Shaping a nanobody against a bacterial FkbM methyltransferase

The starting design is a 126-residue nanobody that sits against helices and strands of its target, a bacterial methyltransferase FkbM domain-containing protein, mainly by way of its third binding loop, CDR3. The structures and binding effects described here are credible, but they are computed, not measured.

Target sequence: MSFSALFRRYRALSEEDKAYYRRRFVDLKIHARSSFSQFGEDSNVMELFRTIGKRNITYIDIGANDPVIHSNTYLFYREGASGLLVDANPNICKRLRAKRPRDTVMQRGIAAQSSAPMKLSVMDLDGLSSLRPEWSERLNEEGIAHKVSEIEVPVFGINETLKEFGRTQIDFVSLDIEGLDFEVASAWDFDLYRPQLFCIETGTVTKSQHVKNTDFYELMHSRGYAPLFETFANTIFQDLHLS

Starting nanobody: EVQLVESGGGLVQPGGSLRLSCAASGRTLSDYAMAWFRQAPGQEREFVAGILWYSDKPLYADSVRGRFTNSRDNSKNTLYLQMNSLRAEDTAVYYCAARRIVLVYNNKFYGPVDYWGQGTLVTVSS

Structure prediction before any mutation:
């Protein structure tokens, strides 16, 4: 079972600290009946889309990982939607294709620009694999996960990947690729591919303190997006569509 | 729990000005999107102006844009509405509101109001 490093750090908190963060962040109206995401991101996004009358949404899941467990997009898939799933790990992509046959699955690393193949550090926890060696070294030093192998994977730019997918009407994006999220979001062509809601992992724990990475807030603001709500791990940004 | 208390309402002549204040307690205004609504007799409450919790850029209903200025002072935990060039149709009870989530879609705002103030009456009459 694959987990994000941030989710593992959340689970290690005392019950008092967990309660503090649940109160600190939006106490989302999670309808207790269904959620597959780490902190109820999927249920809350679904409810917001229902509120504005959107059904059969198109999603993009960059760093998709497990097809069901802790997925930000499986809830929409289960309700009949489809979209793009991207993961660099070929074994994860095999599972994605088997479990989510209506989705388009692309096995590739995602970067700001396409490049030659790069080495993926495969961790004993699949969801923590990264193209950045210092990321895997940090996880190993912290005792969170250990590198078990390296494989070469193709690397494509985000905009080339979006063009290849071929849908410009995009409702929801989940971006969670260990160590390259800011570079990919910075390179994203919002003039052509402008999702209504954009979920980015903004939470981090440094030196025992949870913080939000404000660089993402500044970036998304410069693109006409604003925070809609936050979870421990993520910020869901909304397109304001203000003239 | 958030408590909101409006003040500054009163009687004013057309073309005049008023400044409304909303003092918040319990939690800081920086945790919420803050808004002003108004309700004229026999009418539904309507949105007037708002400020999102991550930004000082205010949003306005078309009927008040250019005449009203919404601002906040986080050090005093207070939201302000400066109302200029007042008209008879601005007569209403004005409510301060705090909202955790505000979805913006097709130039409309969606989401519940989590806390309301008690209201302050503004009367514009010659």
């Amino acid at each position: 079972m694959s987990f994000s490093a941030l989710f593992r750090r959340y689970r290690a908190l005392s019950e008092e600290d967990k309660a503090y963060y649940r109160r600190r962040f939006v106490d989302l109206k999670i309808h207790a009946r269904s959620s597959f995401s780490q902190f109820g991101e999927d249920s809350n996004v679904m409810e917001l889309f229902r509120t504005i009358g959107k059904r059969n949404i198109t999603y993009i899941d960059i760093g998709a990982n497990d097809p069901v467990i802790h997925s930000n997009t499986y809830l929409f898939y289960r309700e009949g939607a489809s979209g793009l799933l991207v993961d660099a790990n070929p074994n994860i992509c095999k599972r994605l294709r088997a479990k989510r046959p209506r989705d388009t699955v692309m096995q590739r690393g995602i970067a700001a620009q396409s490049s030659a193949p790069m080495k993926l550090s495969v961790m004993d926890l699949d969801g923590l694999s990264s193209l950045r060696p210092e990321w895997s070294e940090r996880l190993n030093e912290e005792g969170i996960a250990h590198k078990v192998s390296e494989i070469e994977v193709p690397v494509f730019g985000i905009n080339e990947t979006l063009k290849e997918f071929g849908r410009t009407q995009i409702d929801f994006v989940s971006l969670d690729i260990e160590g390259l999220d800011f570079e990919v979001a910075s390179a994203w062509d919002f003039d052509l591919y402008r999702p209504q809601l954009f979920c980015i992992e903004t939470g981090t724990v440094t030196k025992s303190q949870h913080v939000k990475n404000t660089d993402f807030y500044e970036l998304m603001h410069s693109r006409g997006y604003a925070p809609l709500f936050e979870t421990f791990a993520n910020t869901i940004f909304q397109d304001l569509h203000l003239s | 729990e958030v408590q909101l208390v409006e003040s500054g309402g009163g009687l004013v002549q057309p073309g005049g000005s008023l400044r409304l204040s909303c003092a918040a307690s319990g939690r800081t205004l920086s945790d919420y999107a803050m808004a002003w609504f108004r309700q004229a007799p026999g009418q539904e409450r309507e949105f007037v102006a708002g400020i999102l919790w991550y930004s000082d850029k205010p949003l306005y209903a078309d009927s008040v844009r250019g005449r009203f200025t919404n601002s906040r002072d986080n050090s005093k935990n207070t939201l302000y509405l400066q109302m200029n060039s007042l008209r008879a149709e601005d007569t209403a009870v004005y409510y301060c509101a705090a909202r955790r989530i505000v979805l913006v879609y097709n130039n409309k705002f969606y989401g519940p109001v989590d806390y309301w103030g008690q209201g302050t009456l503004v009367t514009v009459s010659s």

Numbering runs sequentially along each chain, without an antibody scheme. In CDR3, I101 and L103 lie on a hydrophobic patch formed by the target's L48, I52, L228 and F229, while V102 and V104 make backbone hydrogen bonds to target Q238. The nanobody's Y105 and Y110 flank target I52, and W53 and Y54 of CDR2 rest on target P227. Each variant is built on the template, meaning the leading design at that point, and compared with it.

The first variant changes L to I at position 59 and Y to L at position 105. L59, in CDR2, only grazes target L242, while Y105 lies against target I52, K54 and Q196. This variant is far less likely to bind, by the model, and the template stands. No reliable placement on the target emerges. Losing the tyrosine's broad ring is the likelier cause, though the replacements are not separated.

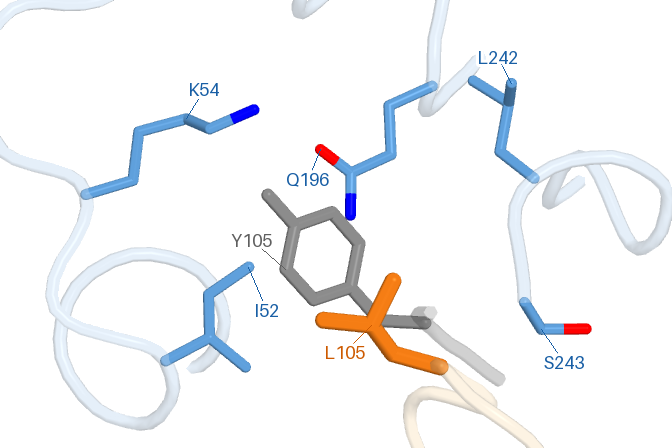
Y to L at position 105 beside target I52, K54 and Q196, with the old side chain gray, the new one orange and target residues blue. In every panel, a dashed line is a polar contact in that particular model; a bond that most other predictions lack is treated as absent in the text.

Next come K to Y at position 57 and V to L at position 102. K57, in CDR2, has no lasting contact, and V102 holds target Q238 through a backbone bond. The pair is predicted to be advantageous and becomes the template. Y57 now covers target L240 and L242, and L102 keeps the bond. Elsewhere, the nanobody's R100 gains a hydrogen bond to the backbone of target F25, Y54 trades target A226 for Y217, and L103 trades I52 for Q238. An aromatic ring on two leucines plausibly explains the gain, although neither replacement is tested alone.

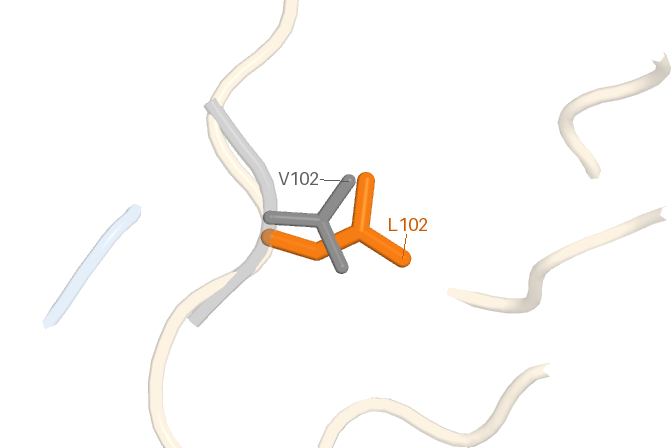
V to L at position 102, with no target residue near enough to draw.

Another variant combines D to S at position 31 with L to V at position 102, restoring the valine. D31, in CDR1, brushes target R24, and L102 makes the backbone bond to Q238. The result is superior by the score, so both replacements carry forward. S31 makes no regular contact and V102 retains the bond. The nanobody's I101 now reaches target V26, and L103 returns from Q238 to I52. Either replacement could be helping CDR3 settle.

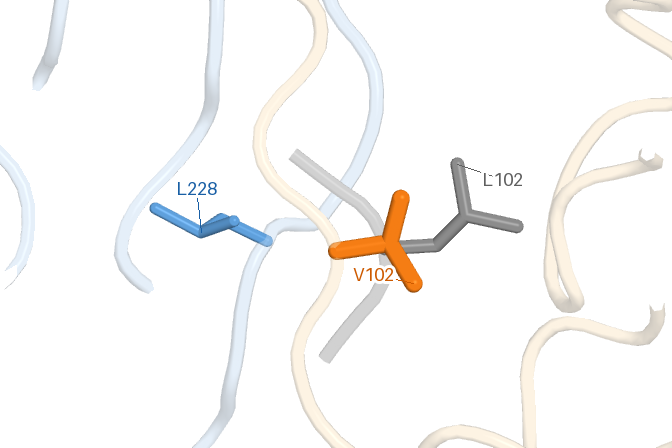
L to V at position 102, shown with target L228.

A to N at position 33 alters a CDR1 residue that stays clear of the target. The variant is more likely to bind, by the model, and takes over as the template. N33 stays clear too, so the contacts do not explain the improvement. An effect on neighboring loops is conceivable.

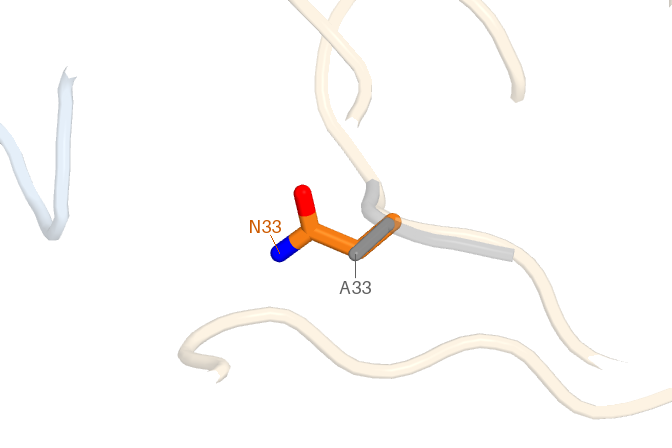
A to N at position 33, with no target residue within drawing range.

I to L at position 101 rearranges a side chain nestled among target V26, L48, L228 and F229. It is predicted to be damaging, and isoleucine stays. L101 keeps only F229. The nanobody's Y54 also loses a contact it has by now with target H221, and R100 loses bonds to the backbone of target R23 and R24. Leucine is just as greasy as isoleucine but branches farther from the backbone, which suggests that this hollow selects for shape.

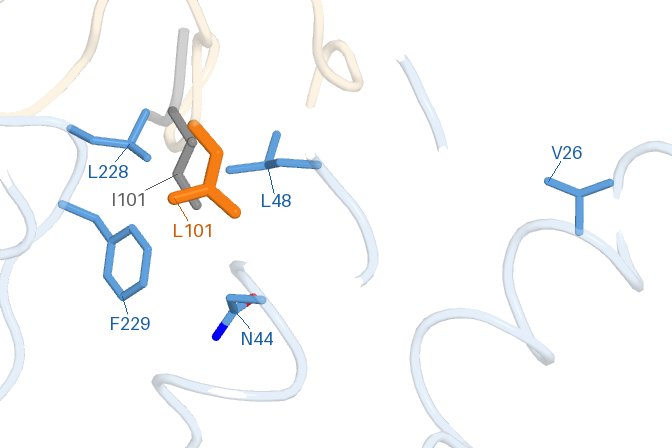
I to L at position 101 among target V26, L48, L228 and F229.

The following variant makes V to H at position 104 and Y to D at position 105. Besides its backbone bond, V104 leans on target Q238 and L240, while Y105 touches I52 and Q196. The combination is far inferior by the score and is discarded. The model cannot place it with any certainty. Both new side chains are more polar, and a charged aspartate probably makes a poor neighbor for target I52.

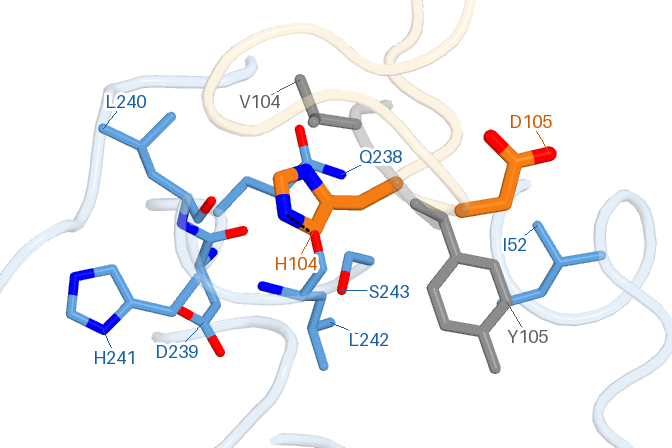
V to H at position 104 and Y to D at position 105, near target I52, Q238 and L240.

I to L at position 101 returns, now with N to G at position 107. I101 fills the hollow by target V26, L48, L228 and F229, whereas N107, also in CDR3, has no consistent partner. This variant is less likely to bind, by the model, leaving the template unchanged. Again L101 holds only F229, and G107 adds no contact. The nanobody's Y54 loses target H221, and L103 loses L228. The leucine seems enough to explain the decline, with no evident rescue from the flexible glycine.

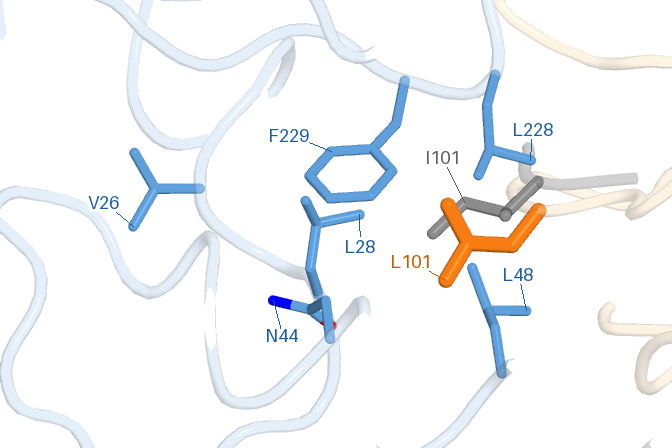
I to L at position 101, with target V26, L28, L48, L228 and F229 around it.

R to K at position 100 is paired with Y to N at position 105. R100 lies along target F25 and hydrogen-bonds to the backbone of R23, R24 and F25, while Y105 meets I52 and Q196. The pair is predicted to be severely damaging and is not kept. Its position on the target is unresolved. Lysine preserves the charge but lacks arginine's flat, forked group of hydrogen-bond donors, and asparagine lacks a ring, so both may contribute.

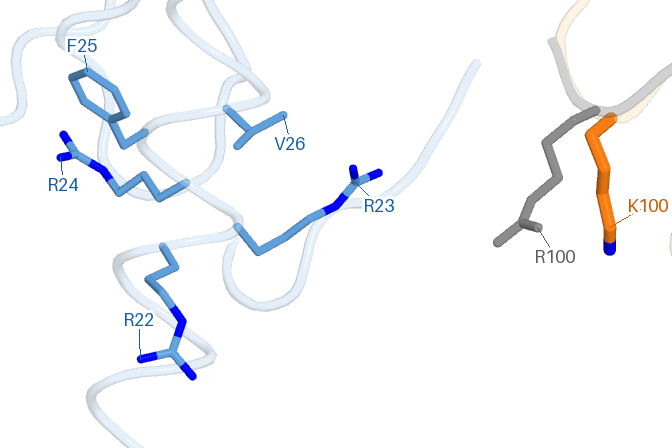
R to K at position 100 alongside target R23, R24 and F25.

The same sites then receive R to F at position 100 and Y to L at position 105, replacing the partner of the target's R23 to F25 backbone and the ring beside its I52 and Q196. By the score, this variant is far inferior, so the template remains. F100 merely skims target L228, L105 touches I52 and L242 but not Q196, and Y54 loses H221. Phenylalanine's side chain cannot donate hydrogen bonds, which probably accounts for part of the loss.

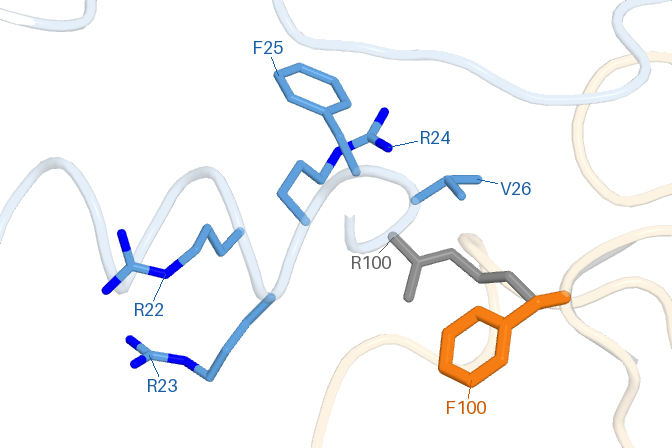
R to F at position 100, with the target stretch from R22 to V26.

I to S at position 101 and L to S at position 103 change the residues that together cover target V26, L48, I52, L228 and F229. The variant is much less likely to bind, by the model, and is set aside. It finds no dependable binding position. Small polar serines would presumably leave this hydrophobic patch unfilled.

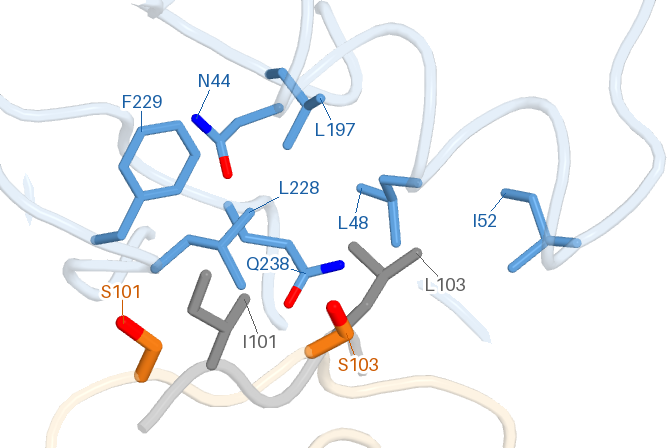
I to S at position 101 and L to S at position 103, facing target L48, I52, L228 and F229.

Another variant joins I to R at position 101 with Y to L at position 105. I101 occupies the hollow by target L48 and F229, and Y105 rests on I52 and Q196. These replacements are predicted to be highly damaging, and neither carries forward. No convincing complex forms. Burying a long, charged arginine among nonpolar residues should be costly, but the tyrosine's removal may also be responsible.

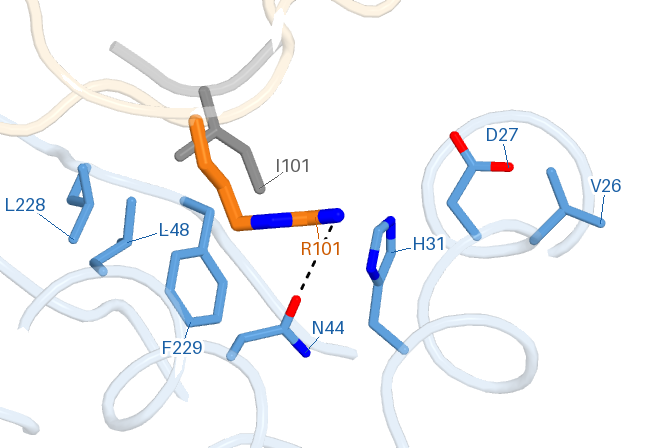
I to R at position 101 amid target V26, D27, L48, L228 and F229.

Y to H at position 105 comes with Y to F at position 110. Both tyrosines contact target I52, with Y105 also reaching Q196 and Y110 reaching T51. The variant proves greatly inferior by the score, and the template holds. The model gives no trustworthy arrangement. Both positions remain aromatic, so ring size or the tyrosine hydroxyls may matter.

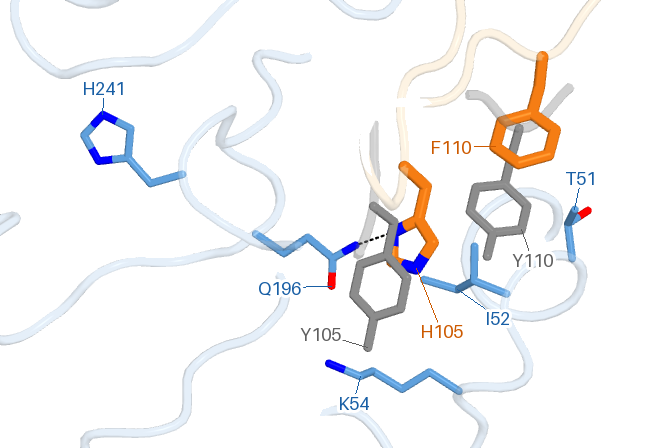
Y to H at position 105 and Y to F at position 110, near target T51, I52 and Q196.

L to Y at position 103 is also combined with Y to F at position 110. L103 sits among target L48, I52 and L228, and Y110 against T51 and I52. By the model, this variant is far less likely to bind, and it is dropped. Y103 keeps the leucine's partners, adds L197 and Q196, and hydrogen-bonds to Q196. But the nanobody moves: F110 scarcely reaches T51, I101 loses target V26, and R100 loses its bonds to R23 and R24. The bulkier residue may win local contacts by displacing the rest of the loop.

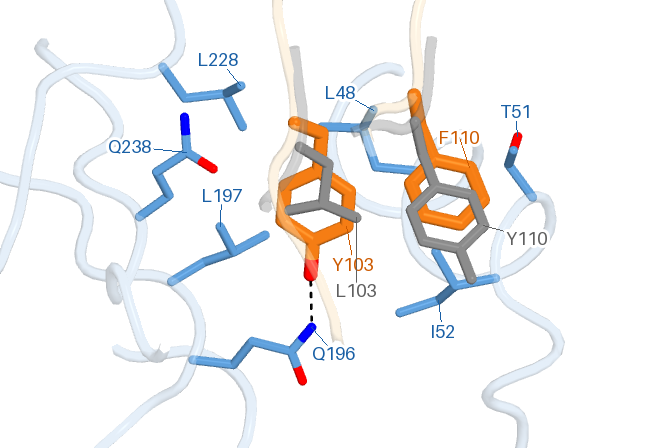
L to Y at position 103 and Y to F at position 110, with target L48, T51, I52, Q196 and L197.

Y to R at position 57 and Y to F at position 110 replace the rings lying on target L240 and L242, and on T51 and I52, respectively. The pair is predicted to be strongly damaging, so both tyrosines stay. R57 only brushes L242 and Y54 loses target H221, while F110 keeps its partners. This points toward the uncovered leucines, though the missing hydroxyl at position 110 cannot be excused.

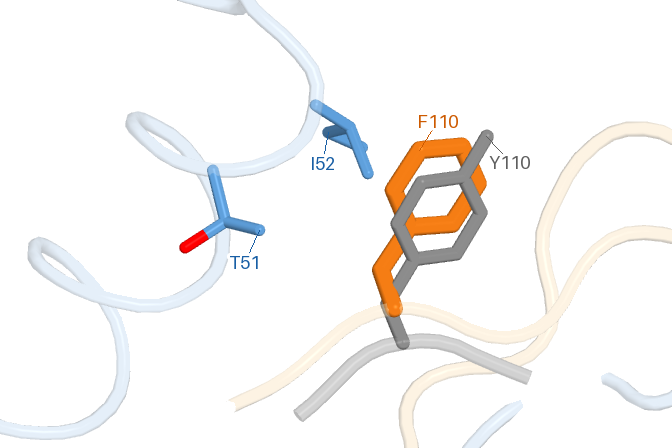
Y to F at position 110 next to target T51 and I52.

Y to H at position 32 changes a CDR1 residue with no persistent target contact. It is predicted to be tolerated, scoring about the same, and the template is retained. H32 also makes no regular contact, though R100 loses its bond to target R24. Lying outside the interface probably gives this position some latitude.

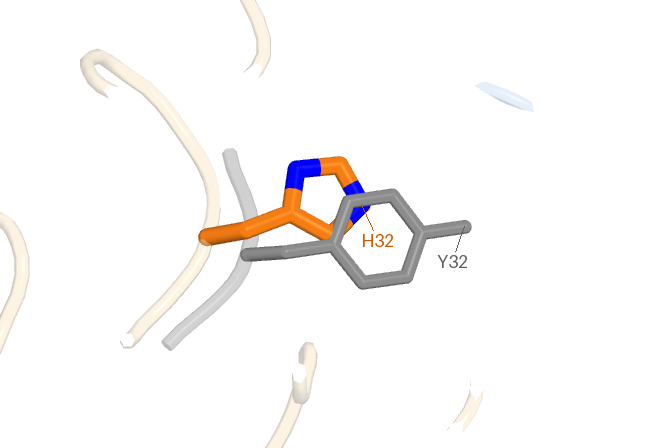
Y to H at position 32, with no target residue close enough to show.

The best design overall carries D to S at position 31, A to N at position 33 and K to Y at position 57. It is far more likely to bind than the starting design, by the model, and its interface is predicted with confidence.

Final nanobody: EVQLVESGGGLVQPGGSLRLSCAASGRTLSSYNMAWFRQAPGQEREFVAGILWYSDYPLYADSVRGRFTNSRDNSKNTLYLQMNSLRAEDTAVYYCAARRIVLVYNNKFYGPVDYWGQGTLVTVSS

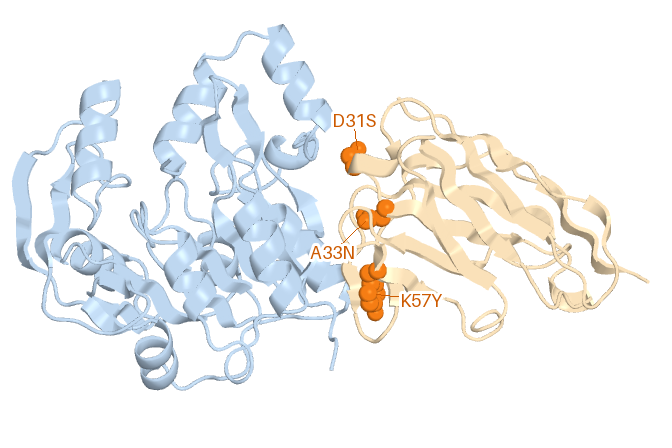
The whole final complex, with the target pale blue, the nanobody pale orange and side chains that differ from the start as orange spheres.

For this target, the predictions favor a closely fitted hydrophobic center in CDR3: isoleucine at position 101 and leucine at 103, over target L48, L228 and their neighbors. Around it they favor arginine at 100 to bond with the target's R23 to F25 backbone, and valines at 102 and 104 holding target Q238 through backbone bonds. Aromatics form the rim, with Y105 and Y110 on target I52, W53 and Y54 on P227, and Y57 on L240 and L242. S31 and N33 belong to the favored design without making regular contacts.

The predictions disfavor leucine at 101, polar or charged side chains in the center, extra bulk at 103, and losing R100 or the tyrosines at 57, 105 and 110. Only the first of these is tested alone, but every variant that replaces Y105 or Y110 fares far worse in the model, so both are best kept.